# Shaping a minibinder for ribonuclease VapC

A phenylalanine on a helix of ribonuclease VapC, from Bacteroidia, marks the site for this 80-residue minibinder. The site is a greasy patch bordered by charged side chains.

Target: MAQGLIIVDSCVFIKAFRKDTQARNDLKNIEGRTAYSIITQLELLIGANTKTKKEAITEIFESYYGIPVNAEISKKAVQIMQTYISGQQVLSVPDCLIAATALVTGFPLLTYNTKDFNFIRGLQLFNQKDNKKK

Starting binder: QSSRRASSREAEELLEELLEELLEFMREARRSKSGDRSDVIEAFFDFLDFMDDGSPDGDSARQFLRKLRRFLRERRARRS

A model of the two together, with the target as the first chain:
């Protein structure tokens, strides 16, 4: 596919789980293109307090394209943190790894927290309004 | 007290049963070319939301199970 995959941030999945209409529509509109960083899966598993919830989360993410943290993404994450260190409270370690994943893959990032990412040079943020043709 | 513990065990067993039914529905949806996949994903989201509202008891788990089975029955009938 010429457009490729879209990396979906943790906040989008969290809102979709909680019946947020926008988040559920956004995921429906990109059906077949949904990717995620393994960091996002880990963040959601930390929030699951039962074995049954953990299993359900695992099965949902098996329906999407999981992007592991490889050596290239690891090196990129270090470079991002070194470049933007002067605002440490605005770039968490999970967000840094998610940004690195987007930069290394070239896939755009769907997030509702654009201020946490928009300062990172070369990072493409996905625009949901342009996706309404579906 | 023991009644609450038995109800909590029953709720856990029902939730595991629900998860197995959702997994089977997901397998069916993956084999189908219909538009039913969004319904399966929404059912999983609804399951996670139900789990997040606290520790479900047996009554609330049975009510959710009945609602989910009705939903799945309707979707399977449309695919036939």
């Amino acid at each position: 596919m010429a457009q490729g995959l879209i990396i979906v941030d943790s906040c989008v999945f969290i809102k979709a789980f909680r019946k947020d209409t926008q988040a559920r529509n956004d995921l429906k509109n990109i059906e077949g293109r949904t990717a995620y960083s393994i960091i996002t899966q880990l963040e959601l598993l930390i929030g699951a307090n039962t074995k049954t919830k953990k299993e359900a989360i695992t099965e949902i993410f098996e329906s999407y394209y999981g992007i592991p943290v490889n050596a290239e993404i690891s090196k990129k994450a270090v470079q991002i943190m070194q470049t933007y260190i002067s605002g440490q409270q605005v770039l968490s370690v999970p967000d840094c790894l998610i940004a690195a994943t987007a930069l290394v893959t070239g896939f755009p990032l769907l997030t509702y927290n654009t201020k946490d990412f928009n300062f990172i040079r070369g990072l493409q943020l996905f625009n949901q309004k342009d996706n309404k043709k579906k | 007290q023991s009644s609450r513990r038995a109800s909590s065990r029953e709720a856990e067993e029902l939730l595991e049963e629900l998860l197995e039914e959702l997994l089977e529905f997901m397998r069916e949806a993956r084999r189908s070319k219909s538009g039913d996949r969004s319904d399966v994903i929404e059912a999983f989201f609804d399951f996670l939301d139900f789990m997040d509202d606290g520790s479900p008891d047996g009554d609330s788990a049975r009510q959710f199970l009945r609602k989910l089975r009705r939903f799945l029955r309707e979707r399977r009938a449309r695919r036939s």

Every structure and binding effect here is a computer's prediction, not a measurement. A script picks the swaps, all in the binder, and each design is compared with the template, the best design so far.

## I41→T

Problem: Is I41→T beneficial, detrimental or neutral?

Solution: Detrimental, by prediction. In helix 2, I41 rests against target Y64. With the smaller, more polar threonine, the binder has no reliable placement, perhaps because that hydrophobic contact suffers.

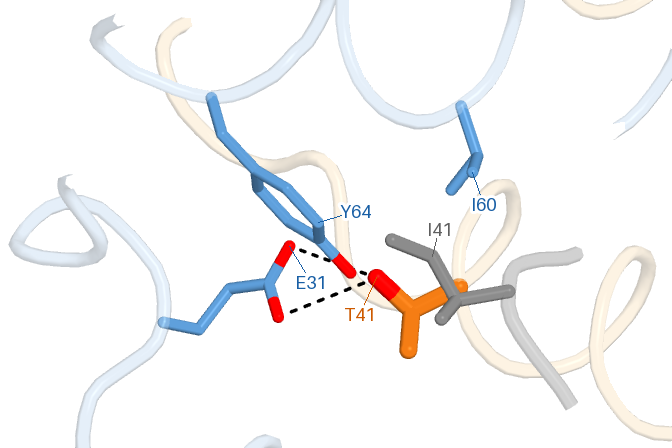
I41→T near target E31, I60 and Y64, with the old side chain gray, the new one orange and target residues blue. Only one of the repeated predictions is pictured each time, with dashes for its possible hydrogen bonds; the text follows the consensus of the predictions, so the two can differ.

## F45→M

Problem: Is the F45→M variant a stronger binder?

Solution: Yes, it is predicted to be stronger. In helix 2, F45 touches target A16, F17, R24, L27 and I60. Methionine keeps A16, F17 and R24, and its flexible, nonpolar chain may fit more comfortably than a rigid ring. This becomes the template.

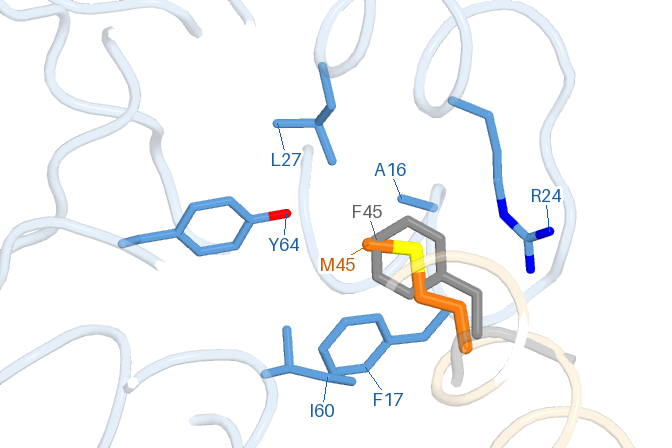
F45→M among target A16, F17, R24, L27, I60 and Y64.

## R30→G

Problem: Does R30→G improve affinity?

Solution: No, predicted affinity is far poorer. R30, in helix 1, forms a salt bridge with target E59, while the glycine variant has no dependable pose. Glycine may loosen the helix, so the missing bridge need not be the cause.

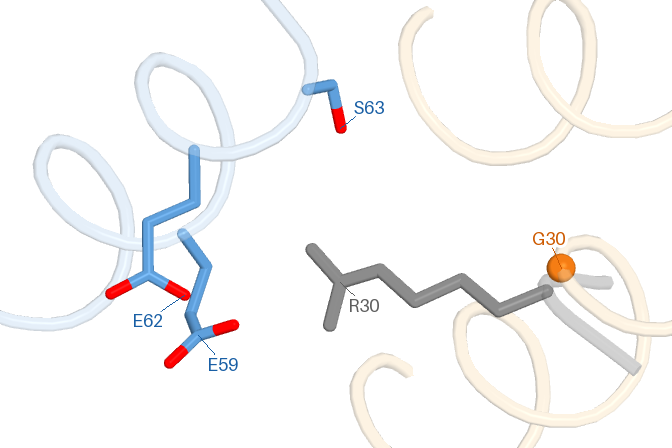
R30→G near target E59, E62 and S63.

## D53→S

Problem: What does D53→S mean for binding?

Solution: Enhanced binding is predicted. In this loop, neither the template's aspartate nor serine holds a steady target contact. Binder M45 gains target I60 while binder F47 loses target A56, which hardly explains the gain. The template takes on S53.

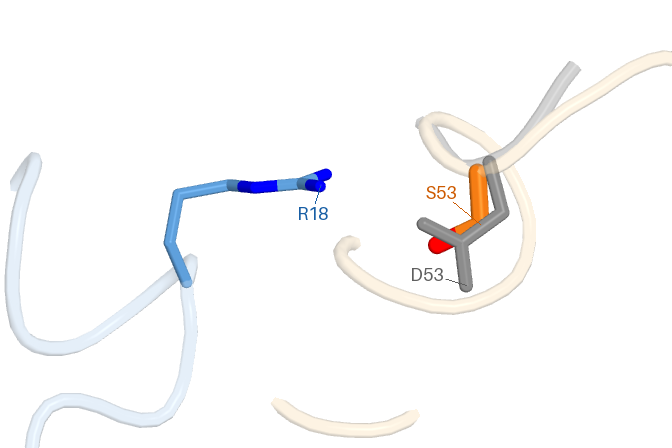
D53→S near target R18.

## L18→I/L23→K

Problem: How does L18→I/L23→K affect binding?

Solution: Very favourably: predicted binding improves greatly. Both sit in helix 1. Position 18 makes no lasting target contact either way, while position 23 lies against target E59 before and after. Lysine plausibly suits that acidic neighbour, but neither swap is tested alone. Both join the template.

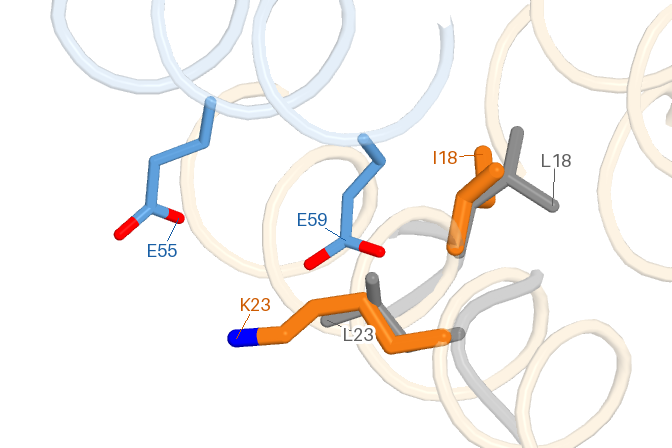
L18→I/L23→K with target E55 and E59.

## F44→L/D49→F

Problem: Is F44→L/D49→F a downgrade?

Solution: No, it is a predicted lateral move. In helix 2, leucine keeps F44's contacts with target A56, E59 and I60. F49 trades the aspartate's salt bridge with target R18 for packing against it, and still touches target K19.

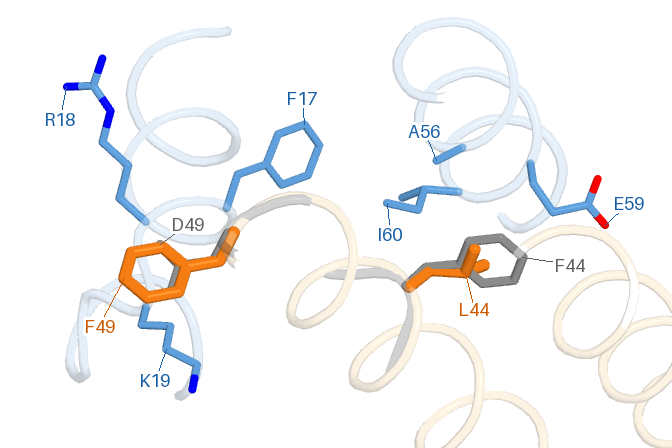
F44→L/D49→F with target F17, R18, K19, A56, E59 and I60.

## S38→A

Problem: Is S38→A helpful, harmful or neutral?

Solution: Neutral, as modelled. S38, in helix 2, only grazes target K28 and E31, and alanine grazes E31. The hydroxyl seems to add little.

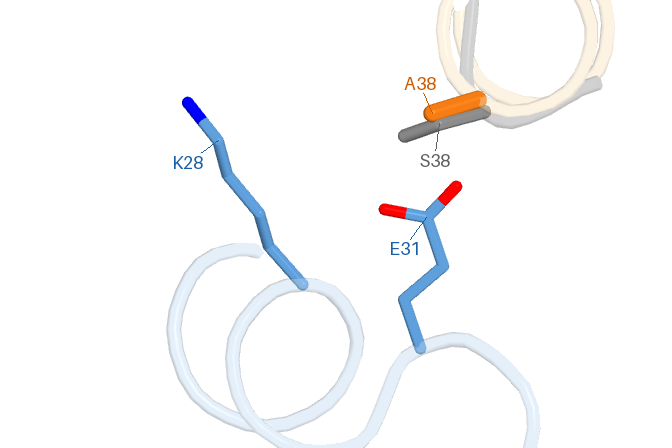
S38→A near target K28 and E31.

## M45→W

Problem: Does the M45→W variant bind more strongly?

Solution: No, it is predicted to be weaker. Tryptophan keeps target A16 and F17 and reaches F13 and I60, but gives up R24. Its bulky rings probably fit less easily than methionine.

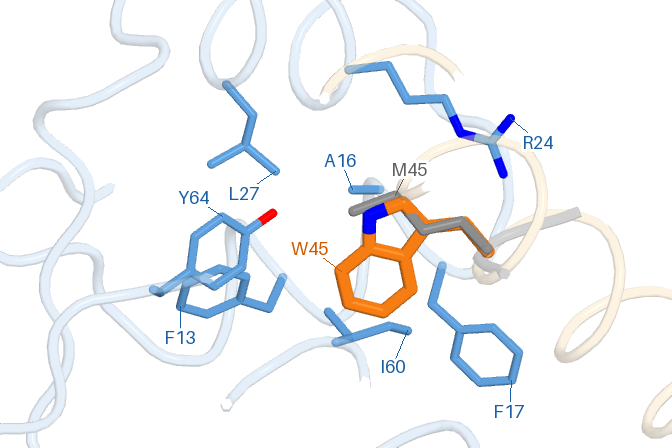
M45→W among target F13, A16, F17, R24, L27, I60 and Y64.

## F44→L

Problem: Does F44→L alone give better affinity?

Solution: No, computed affinity is about equal. Leucine covers the same target A56, E59 and I60, suggesting that a ring is optional here.

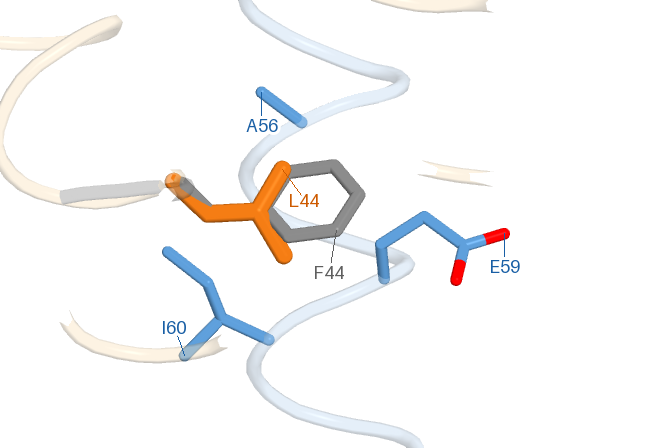
F44→L against target A56, E59 and I60.

## L15→A/I41→T

Problem: What is the consequence of L15→A/I41→T?

Solution: Reduced binding is predicted. Position 15, in helix 1, just brushes target T52 either way. I41 lies against target S63 and Y64, whereas threonine touches I60 and hydrogen bonds to S63. Losing Y64 may matter, since I41→T also fares worse alone, though L15→A could contribute.

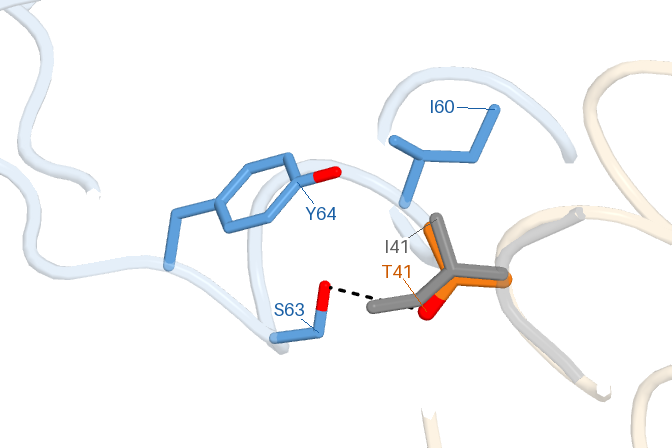
I41→T with target I60, S63 and Y64.

## M45→D

Problem: What effect does M45→D have?

Solution: A strongly unfavourable one: predicted binding suffers badly. Aspartate keeps target F17 but loses A16 and R24. A short, charged side chain likely pays dearly for shedding water beside this greasy patch.

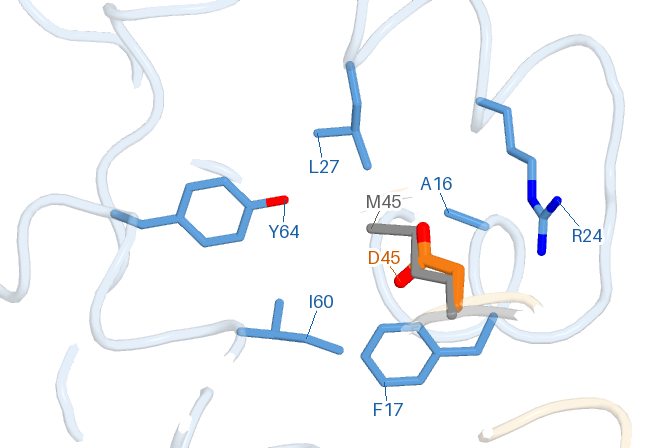
M45→D among target A16, F17, R24, L27, I60 and Y64.

## D49→F

Problem: Is D49→F alone a step down?

Solution: No, the predicted move is sideways. The salt bridge with target R18 goes, but the ring lies along R18 and K19, whose long carbon stems may offer compensation.

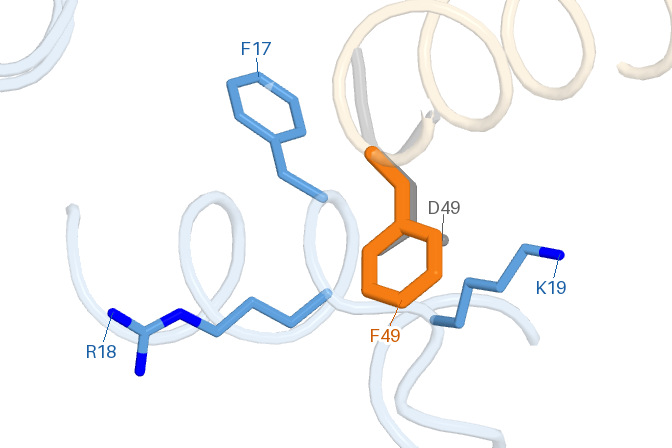
D49→F near target F17, R18 and K19.

## L48→V

Problem: Does L48→V help, hurt or do neither?

Solution: Neither, by prediction. In helix 2, the shorter valine loses leucine's contact with target K53 but keeps F17, A56 and I57. That hydrophobic core appears sufficient.

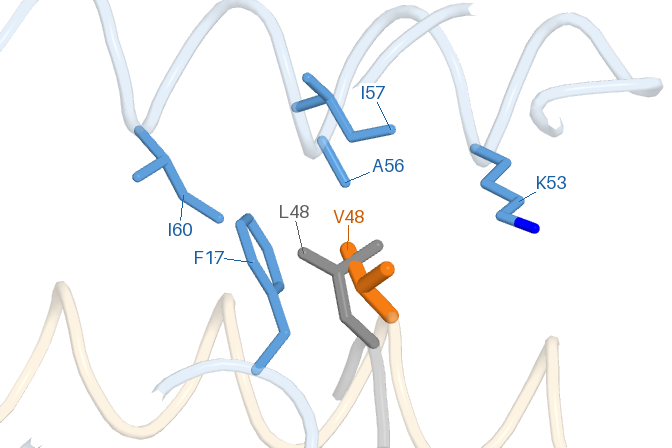
L48→V among target F17, K53, A56, I57 and I60.

## S34→V

Problem: Is the S34→V variant a tighter binder?

Solution: No, it is expected to bind about as well. Neither residue at this loop position steadily engages the target. Binder E42 loses its salt bridge with target R24, at no evident cost.

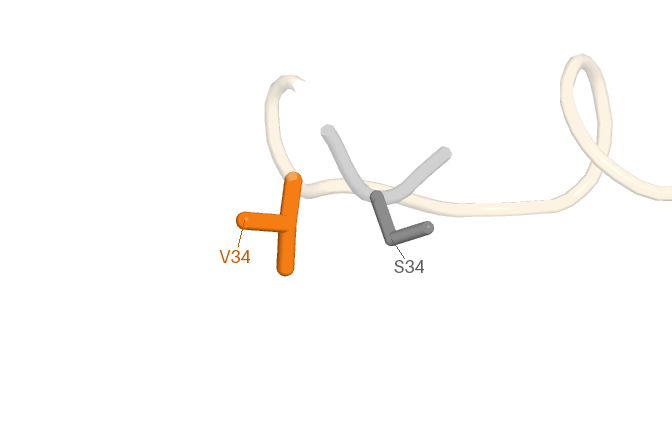
S34→V, with no target residue close enough to draw.

## D46→W

Problem: Does D46→W raise affinity?

Solution: No, modelled affinity is poorer. In helix 2, D46 touches target K19 and forms a salt bridge with R24, which tryptophan merely skims. Binder E42 loses its bridge too, so the likely cost is leaving R24 without an acidic partner.

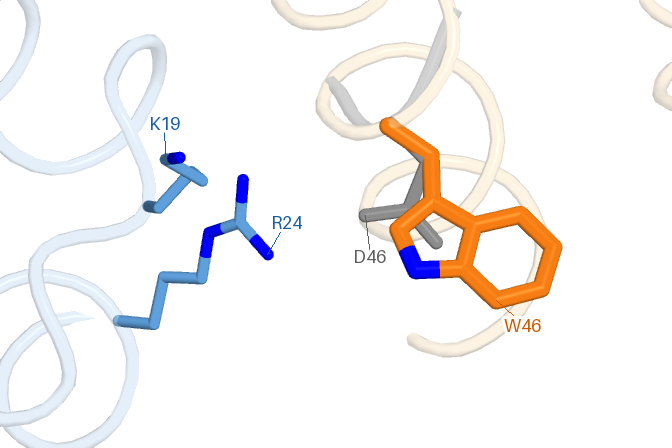
D46→W near target K19 and R24.

## K33→G

Problem: What does K33→G do to binding?

Solution: Predicted binding is essentially unaltered. This loop position has no stable target contact before or after. Binder D49 loses its bridge with target R18, which again looks dispensable.

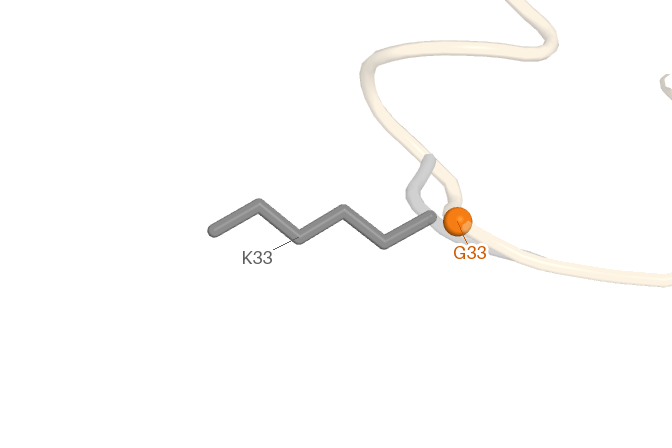
K33→G, with no target residue near enough to show.

## R30→K

Problem: What is the effect of R30→K?

Solution: Neutral: computed binding holds steady. Lysine loses the salt bridge with target E59 and makes no steady contact. Glycine's large penalty therefore more likely reflects helix stability or the lost positive charge than the bridge itself.

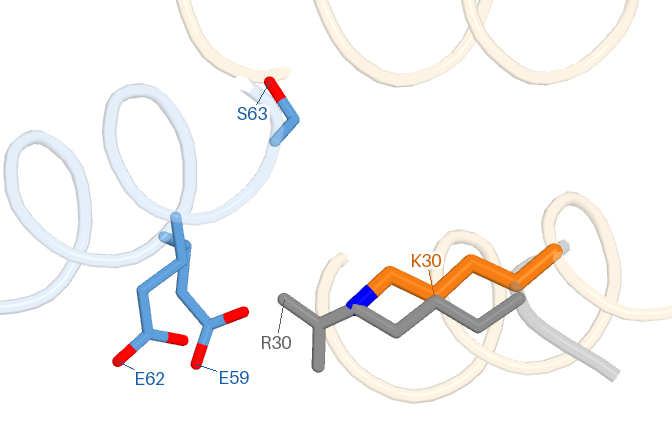
R30→K near target E59, E62 and S63.

## F44→M

Problem: Should F44→M count as a downgrade?

Solution: No, it is predicted to be on a par. Methionine retains target A56, E59 and I60, and binder M26 gains contact with E59. Another sizeable nonpolar side chain seems to serve.

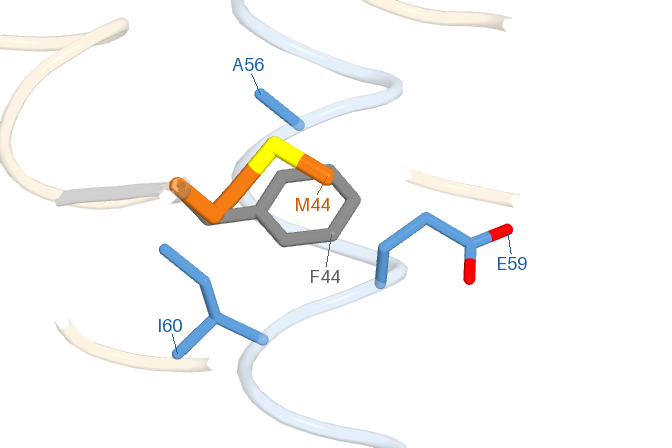
F44→M against target A56, E59 and I60.

## F44→L/S55→D

Problem: Is F44→L/S55→D beneficial, detrimental or neutral?

Solution: Neutral, as computed. Leucine again preserves the contacts with target A56, E59 and I60, and loop position 55 has no steady target contact as serine or aspartate. The template stands.

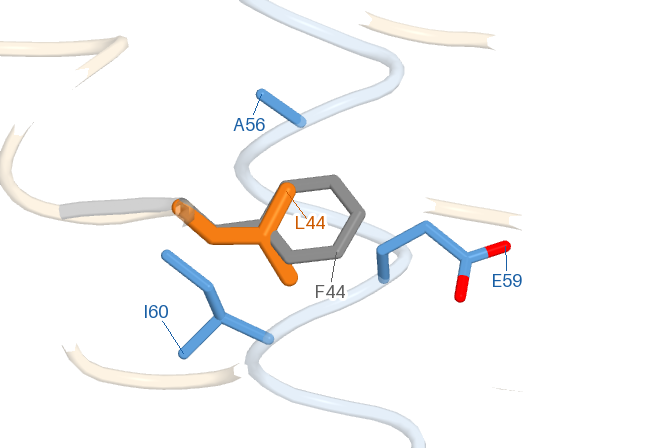
F44→L beside target A56, E59 and I60.

## What this target wants

The best design carries L18→I/L23→K/F45→M/D53→S. Its interface is confidently modelled, and its predicted binding is far better than the starting binder's.

Final binder: QSSRRASSREAEELLEEILEELKEFMREARRSKSGDRSDVIEAFMDFLDFMDSGSPDGDSARQFLRKLRRFLRERRARRS

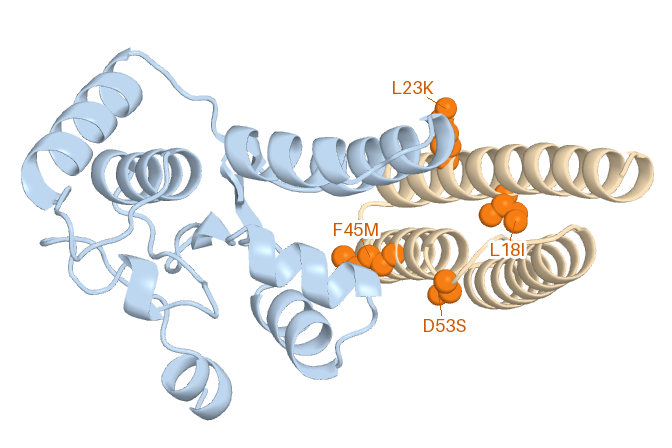
The final complex, with the target pale blue, the binder pale orange and side chains that differ from the start as orange spheres.

The predictions favor a nonpolar face on binder helix 2, covering the target's patch around F17, A56 and I60. Position 45 does best with methionine, ahead of phenylalanine and tryptophan, and far ahead of aspartate. Position 44 accepts phenylalanine, leucine or methionine, and 48 accepts leucine or valine. Position 41 prefers isoleucine, against target Y64, to threonine.

At the rim, the predictions favor aspartate over tryptophan at 46, facing target R24, while 49 takes aspartate or phenylalanine. Helix 1 does well with lysine at 23 beside target E59, tested only alongside I18, and with arginine or lysine at 30. Serine beats aspartate at loop position 53, for unclear reasons. The swaps to avoid most are an acid at 45 and glycine at 30.